# Substitutions in a minibinder against a Mesorhizobium TPR protein

A phenylalanine stands out on one helix of the target, with side chains from two binder helices gathered around it. It belongs to a MalT-like TPR region domain-containing protein from an unclassified Mesorhizobium, and the sequence used may be a single domain. The binder is an 84-residue helical minibinder.

Target sequence: MKGSSLFLLRRYSEAVGSYQKAGDQFFIHPFLAAAYAHLGETQKARAEVQEALIRKHDLTIRLISRLPFAHQVDLELFTSGFRKAGFPA

Starting binder: PSFKERLEEKLDEIEDKKDLHDVVQAIIAIMGDEKTLDKGEEAKTREEMIDNLLELAEEEAEEEGISEEEALEQILKAIEFFAQ

Backbone model:
Amino acid sequence: MKGSSLFLLRRYSEAVGSYQKAGDQFFIHPFLAAAYAHLGETQKARAEVQEALIRKHDLTIRLISRLPFAHQVDLELFTSGFRKAGFPA
Amino acid sequence: PSFKERLEEKLDEIEDKKDLHDVVQAIIAIMGDEKTLDKGEEAKTREEMIDNLLELAEEEAEEEGISEEEALEQILKAIEFFAQ
């Protein structure tokens, strides 16, 4: 099962496992951060935000929110996760 | 194979599964900057999308101090991720 599909089904713990299987790639960190944030894993979520910002210091919620989601509710679930995790505006 | 041929092959693998423009824009949103993202929104053809990804690879290599080969590998993995 794809990580973002699990995320959108609110199956965040499974989404984390799926995202981690995609490998140790820097573009995974925002998605891990959002999933951990929704799980209440605040320290892990903030660690993932820091990993993302080390590579790309200007990665903001505004930029991440331009991800092409088909439905507004899906965008909002990811955006709230990014915000809870601590990505800058 | 050339970087362009590798990108073409990868995009062929996902073309029936996902909107290629959406996959490319997702990669640029995470790996590129706002100017590159705006340019990508104007891309109308597969060739333009491939050219934008090749430019992204060159920019990432320069900014990160890695080879263009390594930057391309990251983009190829990102294509797989966003096509899931």

That phenylalanine is the target's Phe27. The site also includes its neighbors Phe26 and Phe31, a nonpolar loop at Leu67 and Pro68, and the basic residues Arg55, Lys56, Arg62 and Arg66.

All structures and binding changes here are computed, not measured. Each mutant is built on and compared with the baseline, the best design up to that point. Substitutions always refer to the binder.

## 1. K77R/A78K

Our calculations indicate that K77R/A78K strongly disfavors complex formation. In the baseline, Lys77 and Ala78 of binder helix 5 both lie against the target's Phe27, and Lys77 also reaches the target's Gln25. The mutant cannot be placed reliably, so its contacts are unknown. A long, charged lysine may fit poorly where alanine meets the ring, but either substitution could be responsible. Neither is kept.

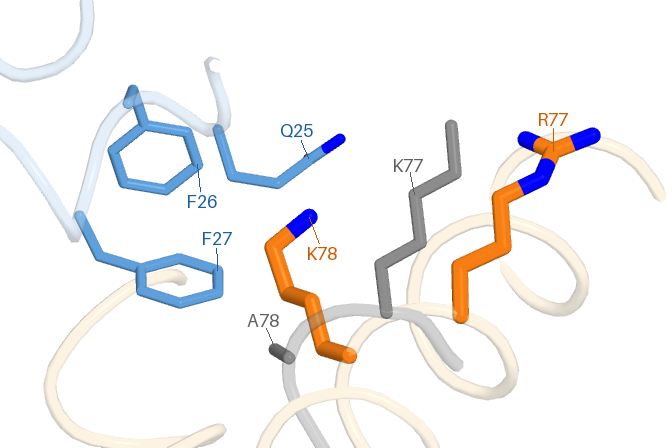
K77R/A78K near target Gln25, Phe26 and Phe27, with old side chains in gray, new ones in orange and target residues in blue. These views use one predicted model apiece and draw its polar contacts as dashes; a bond that most other predictions lack is treated as absent in the text.

## 2. A26Y/F81L

With A26Y/F81L, predicted binding drops sharply. Phe81 in binder helix 5 spans the target's Tyr19, Ala22, Phe27, Ile28 and Phe31, whereas leucine reaches only Ala22 and Phe27. In binder helix 2, Tyr26 keeps alanine's contact with target Pro68 and adds Leu67. The reduced coverage at position 81 is the likelier cause, though it is not tested alone. The baseline stands.

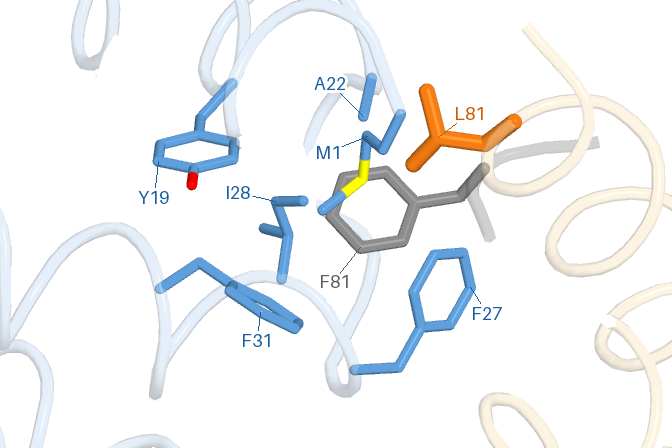
F81L among target Tyr19, Ala22, Phe27, Ile28 and Phe31.

## 3. E41Q

For E41Q, the computed verdict is unfavorable. Glu41 in binder helix 3 forms a salt bridge with the target's Arg66, and glutamine replaces it with a hydrogen bond. The two side chains have nearly the same shape, so the negative charge appears to be what matters. Glu41 stays.

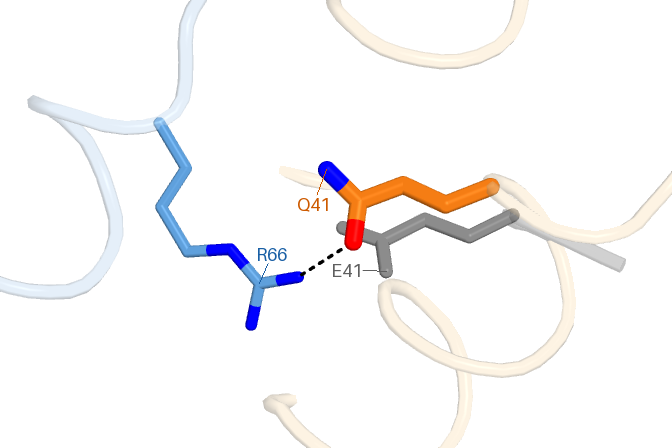
E41Q beside target Arg66.

## 4. K77R/F82L

K77R/F82L is predicted to make the binder hold less tightly. In binder helix 5, Arg77 stays against the target's Phe27 but gives up lysine's contact with Gln25. Binder Phe82 rests on the target's Phe31, which the shorter leucine only grazes. Both changes thin the interface, and their shares cannot be separated. The pair is discarded.

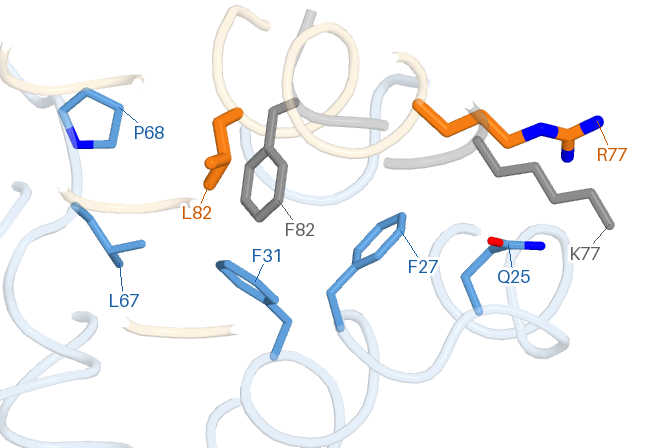
K77R/F82L with target Gln25, Phe27 and Phe31.

## 5. E64M/Q84D

The modelled effect of E64M/Q84D is roughly neutral. In binder helix 4, Met64 lies along the target's Arg55 as glutamate does, but without the salt bridge. At the binder's C-terminus, Asp84 trades glutamine's contacts with target Lys2 for a backbone hydrogen bond to target Met1. Either both positions are tolerant or the changes offset each other. The baseline is unchanged.

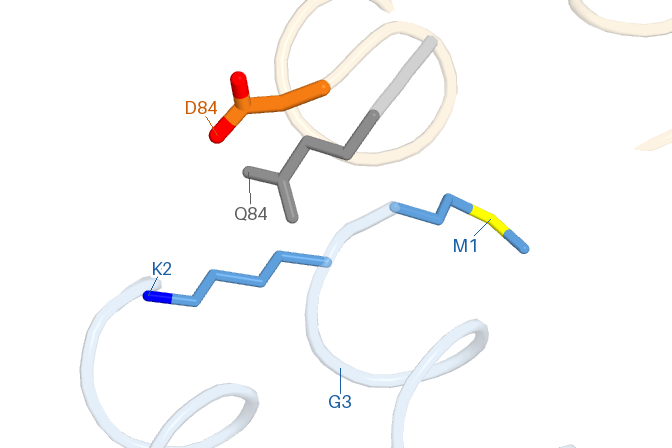
Q84D near target Met1, Lys2 and Gly3.

## 6. F82M

Our calculations indicate that F82M disfavors complex formation. Methionine at this helix 5 position still touches the target's Phe31, so no contact partner is lost. A flat, rigid ring probably suits that aromatic neighbor better than a flexible chain, which would also fit the earlier result with leucine. Phe82 stays.

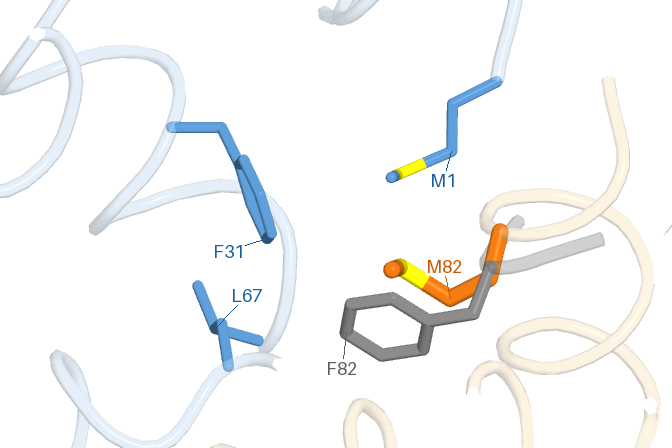
F82M near target Met1, Phe31 and Leu67.

## 7. M31E/E60M

With M31E/E60M, predicted binding falls steeply. In the baseline, Met31 of binder helix 2 sits against the target's Phe26, and Glu60 of helix 4 pairs with the target's Arg55. The mutant yields no trustworthy bound arrangement. Placing a charge against an aromatic ring could be costly, as could losing the salt bridge, and this pair cannot distinguish the two. Neither is adopted.

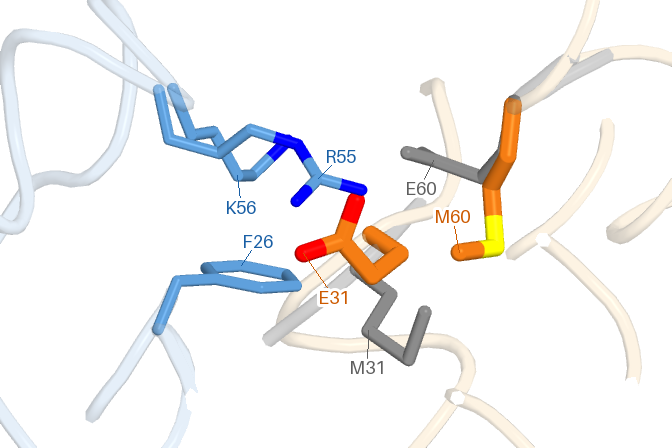
M31E/E60M overlaid on the baseline's pose, with target Phe26, Arg55 and Lys56.

## 8. A29V

For A29V, the computed verdict is favorable. Ala29 in binder helix 2 only brushes the target's Leu59, Leu63 and Leu67. Valine settles against the target's Ile64, Arg66 and Leu67, and its two extra methyl groups likely fill nonpolar space that alanine leaves open. A29V enters the baseline.

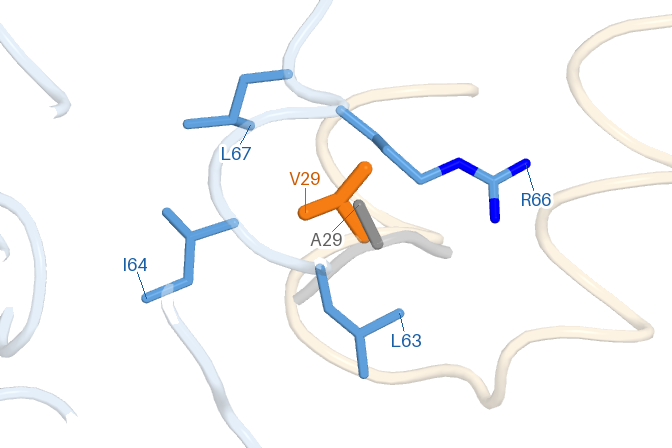
A29V among target Leu63, Ile64, Arg66 and Leu67.

## 9. D22R/A26S

D22R/A26S is predicted to make the binder hold more tightly. Both positions are in binder helix 2, facing the target's Pro68. Arg22 keeps aspartate's contact with the proline, while Ser26 makes only glancing contact with it and with Leu67. Elsewhere, binder Phe81 gains the target's Met1. These contacts do not clearly explain the gain or assign it to one substitution. Both are carried forward.

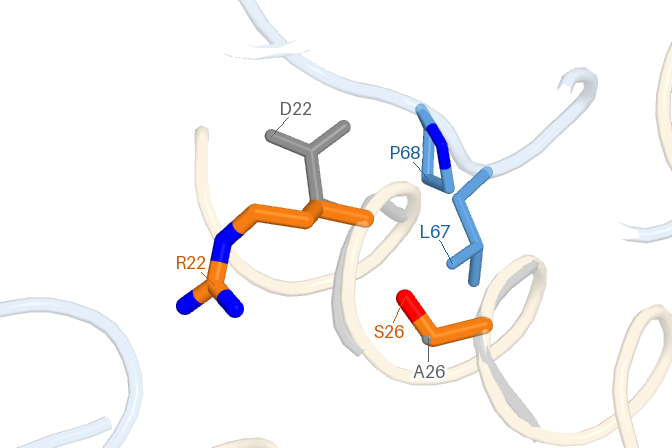
D22R/A26S beside target Leu67 and Pro68.

## 10. E34I/F81M

The modelled effect of E34I/F81M is a large reduction in binding. Glu34 in binder helix 3 bridges the target's Arg62 and Arg66 and leans on Leu63. Isoleucine cannot form those salt bridges and scarcely reaches this surface. Binder Met81 retains much of phenylalanine's patch but loses target Tyr19 and Ala22, and binder Arg22 leaves target Pro68. The lost charge and the lost ring may both contribute. The baseline stands.

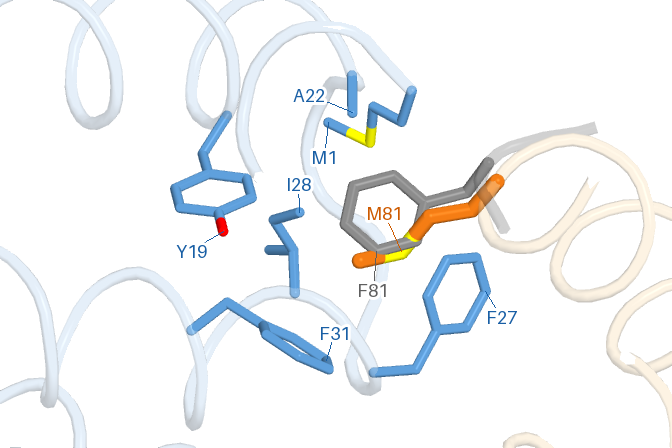
F81M among target Tyr19, Ala22, Phe27, Ile28 and Phe31.

## 11. I30Q/L37I

Our calculations indicate that I30Q/L37I is about neutral toward complex formation. Ile30 in binder helix 2 touches the target's Phe27 and Phe31. Glutamine gives up Phe31 but stays on Phe27 and hydrogen-bonds to its backbone, which may compensate. In helix 3, Ile37 lies along the target's Arg66 as leucine does. Binder Val29 also loses target Ile64. Neither substitution is kept.

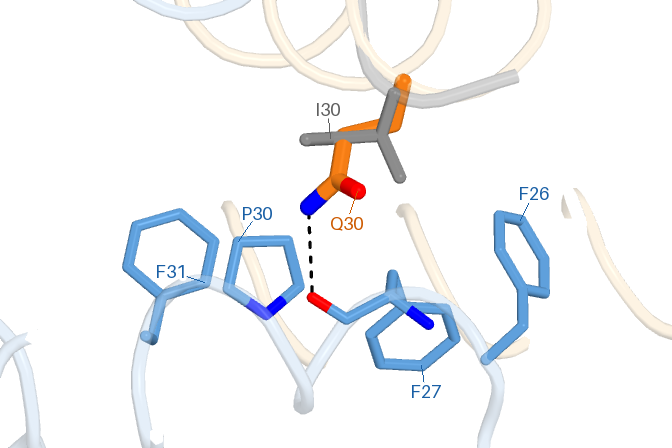
I30Q near target Phe26, Phe27, Pro30 and Phe31.

## 12. V29G/K77V

With V29G/K77V, predicted binding goes down by a wide margin. Glycine at binder position 29 gives up valine's close fit with the target's Ile64, Arg66 and Leu67, leaving only faint contacts, and it may also loosen helix 2. Binder Val77 keeps target Phe27 and picks up Gln25. Since valine already outperforms alanine at 29, removing that side chain is the likelier cause, though K77V may contribute. The pair is discarded.

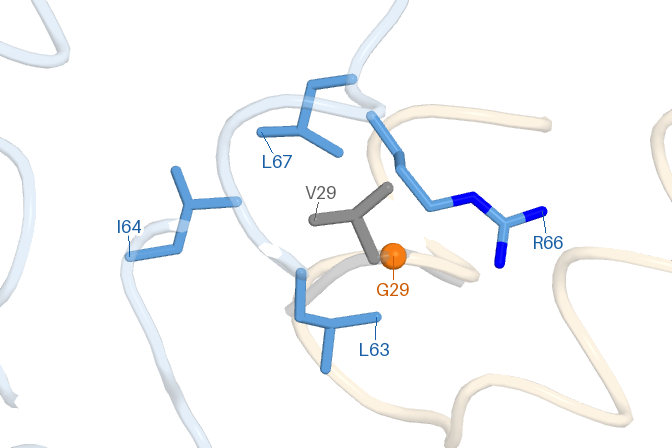
V29G with target Leu63, Ile64, Arg66 and Leu67.

## 13. L37I/A78H

For L37I/A78H, the computed verdict is unfavorable. Binder Ile37 again preserves the contact with target Arg66. His78 extends alanine's contact with target Phe27 to Phe26, but binder Gln74 loses Phe26 and binder Phe81 loses target Met1. Binder Val29 gains a backbone hydrogen bond with target Lys56. Because L37I also appears in a neutral mutant, suspicion falls on histidine, whose bulk may shift helix 5. The baseline is unchanged.

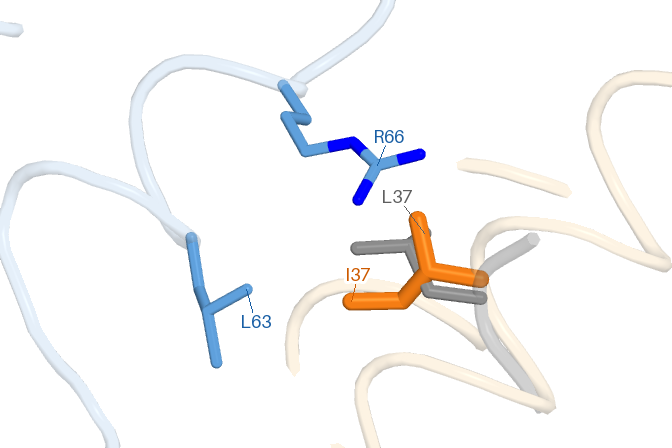
L37I near target Leu63 and Arg66.

## 14. E64D/F82Q

E64D/F82Q is predicted to weaken the binder's grip. Binder Asp64 keeps the salt bridge with target Arg55, but the shorter chain no longer lies along the arginine. Binder Gln82 hardly reaches target Phe31, and positions 81 and 82 both lose target Met1. The result fits a preference for phenylalanine at 82, although E64D could share the blame. Neither is adopted.

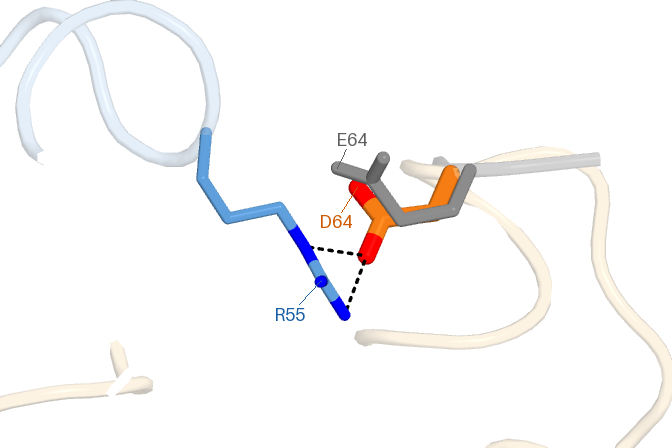
E64D beside target Arg55.

## 15. Q25V/E60N

The modelled effect of Q25V/E60N is an improvement in binding. In binder helix 2, Val25 keeps glutamine's contact with the target's Pro68, and its nonpolar side chain may suit the proline ring better. In helix 4, Asn60 loses the salt bridge to target Arg55 and only skims Arg55 and Lys56. Binder Phe81 also loses target Met1. The source of the gain is unresolved, but the salt bridge from position 60 appears dispensable here. Both substitutions join the baseline.

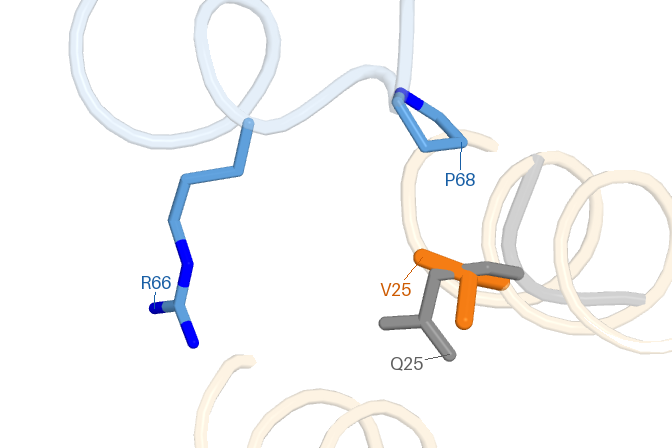
Q25V near target Arg66 and Pro68.

## 16. M31Y/E64N

Our calculations indicate that M31Y/E64N leaves complex formation about the same. Binder Met31 touches target Phe26 and makes a backbone hydrogen bond with Lys56. Tyrosine loses that bond but spreads across Phe26, Phe27 and Arg55. Binder Asn64 stays against Arg55 without a salt bridge, while binder Asn60 gains a hydrogen bond to it. Binder residues 30, 74 and 77 each lose an aromatic partner, though Ile30 gains target Phe26. Gains and losses may cancel, and the baseline stands.

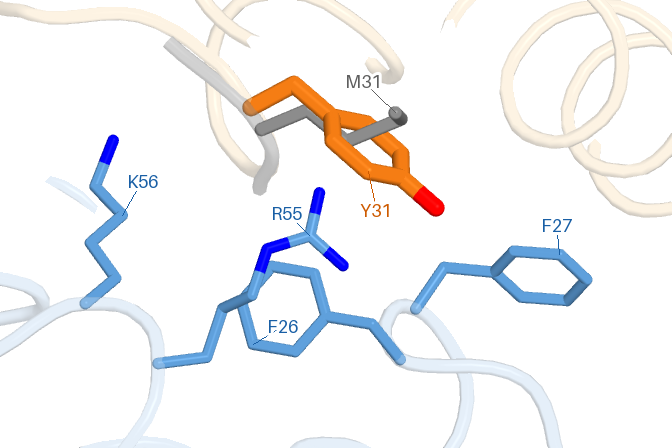
M31Y among target Phe26, Phe27, Arg55 and Lys56.

## The resulting design

The best design overall is mutant 15, which carries D22R/Q25V/A26S/A29V/E60N. Its predicted binding is far better than that of the starting binder, and its interface is modelled with confidence.

Final binder: PSFKERLEEKLDEIEDKKDLHRVVVSIIVIMGDEKTLDKGEEAKTREEMIDNLLELAEENAEEEGISEEEALEQILKAIEFFAQ

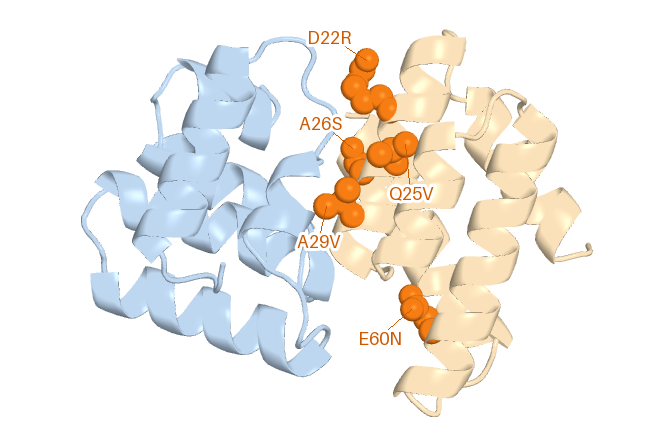
The final complex, with the target in pale blue, the binder in pale orange and side chains that differ from the start as orange spheres.

## What this target wants from a binder

The predictions favor aromatic coverage of the patch around the target's Phe27 and Phe31. Binder Phe81 spans it, and Phe82 adds a ring against Phe31. Every mutant replacing either fares worse, though only position 82 is tested alone. Beside them, the models favor keeping Ala78 small and retaining Lys77, on evidence from paired substitutions. Binder Ile30 and Met31 complete the aromatic contacts, and mutants carrying Gln30 or Tyr31 are tolerated.

Along the target's Ile64 to Pro68 stretch, the predictions favor a compact hydrophobic side chain at binder position 29, with valine ahead of alanine. Arg22, Val25 and Ser26 accompany further predicted gains, without individual credit.

Opposite the target's Arg62 and Arg66, the models favor acidic side chains. Binder Glu41 has direct support, Glu34 has support from a paired mutant, and Asp38 forms a salt bridge but is untested. Charge at binder positions 60 and 64, facing target Arg55, seems less important.

The predictions argue against removing the rings at binder positions 81 and 82, shrinking 29 or neutralizing the acids facing target Arg66. More tentatively, they disfavor bulk at binder position 78 and a negative charge at 31.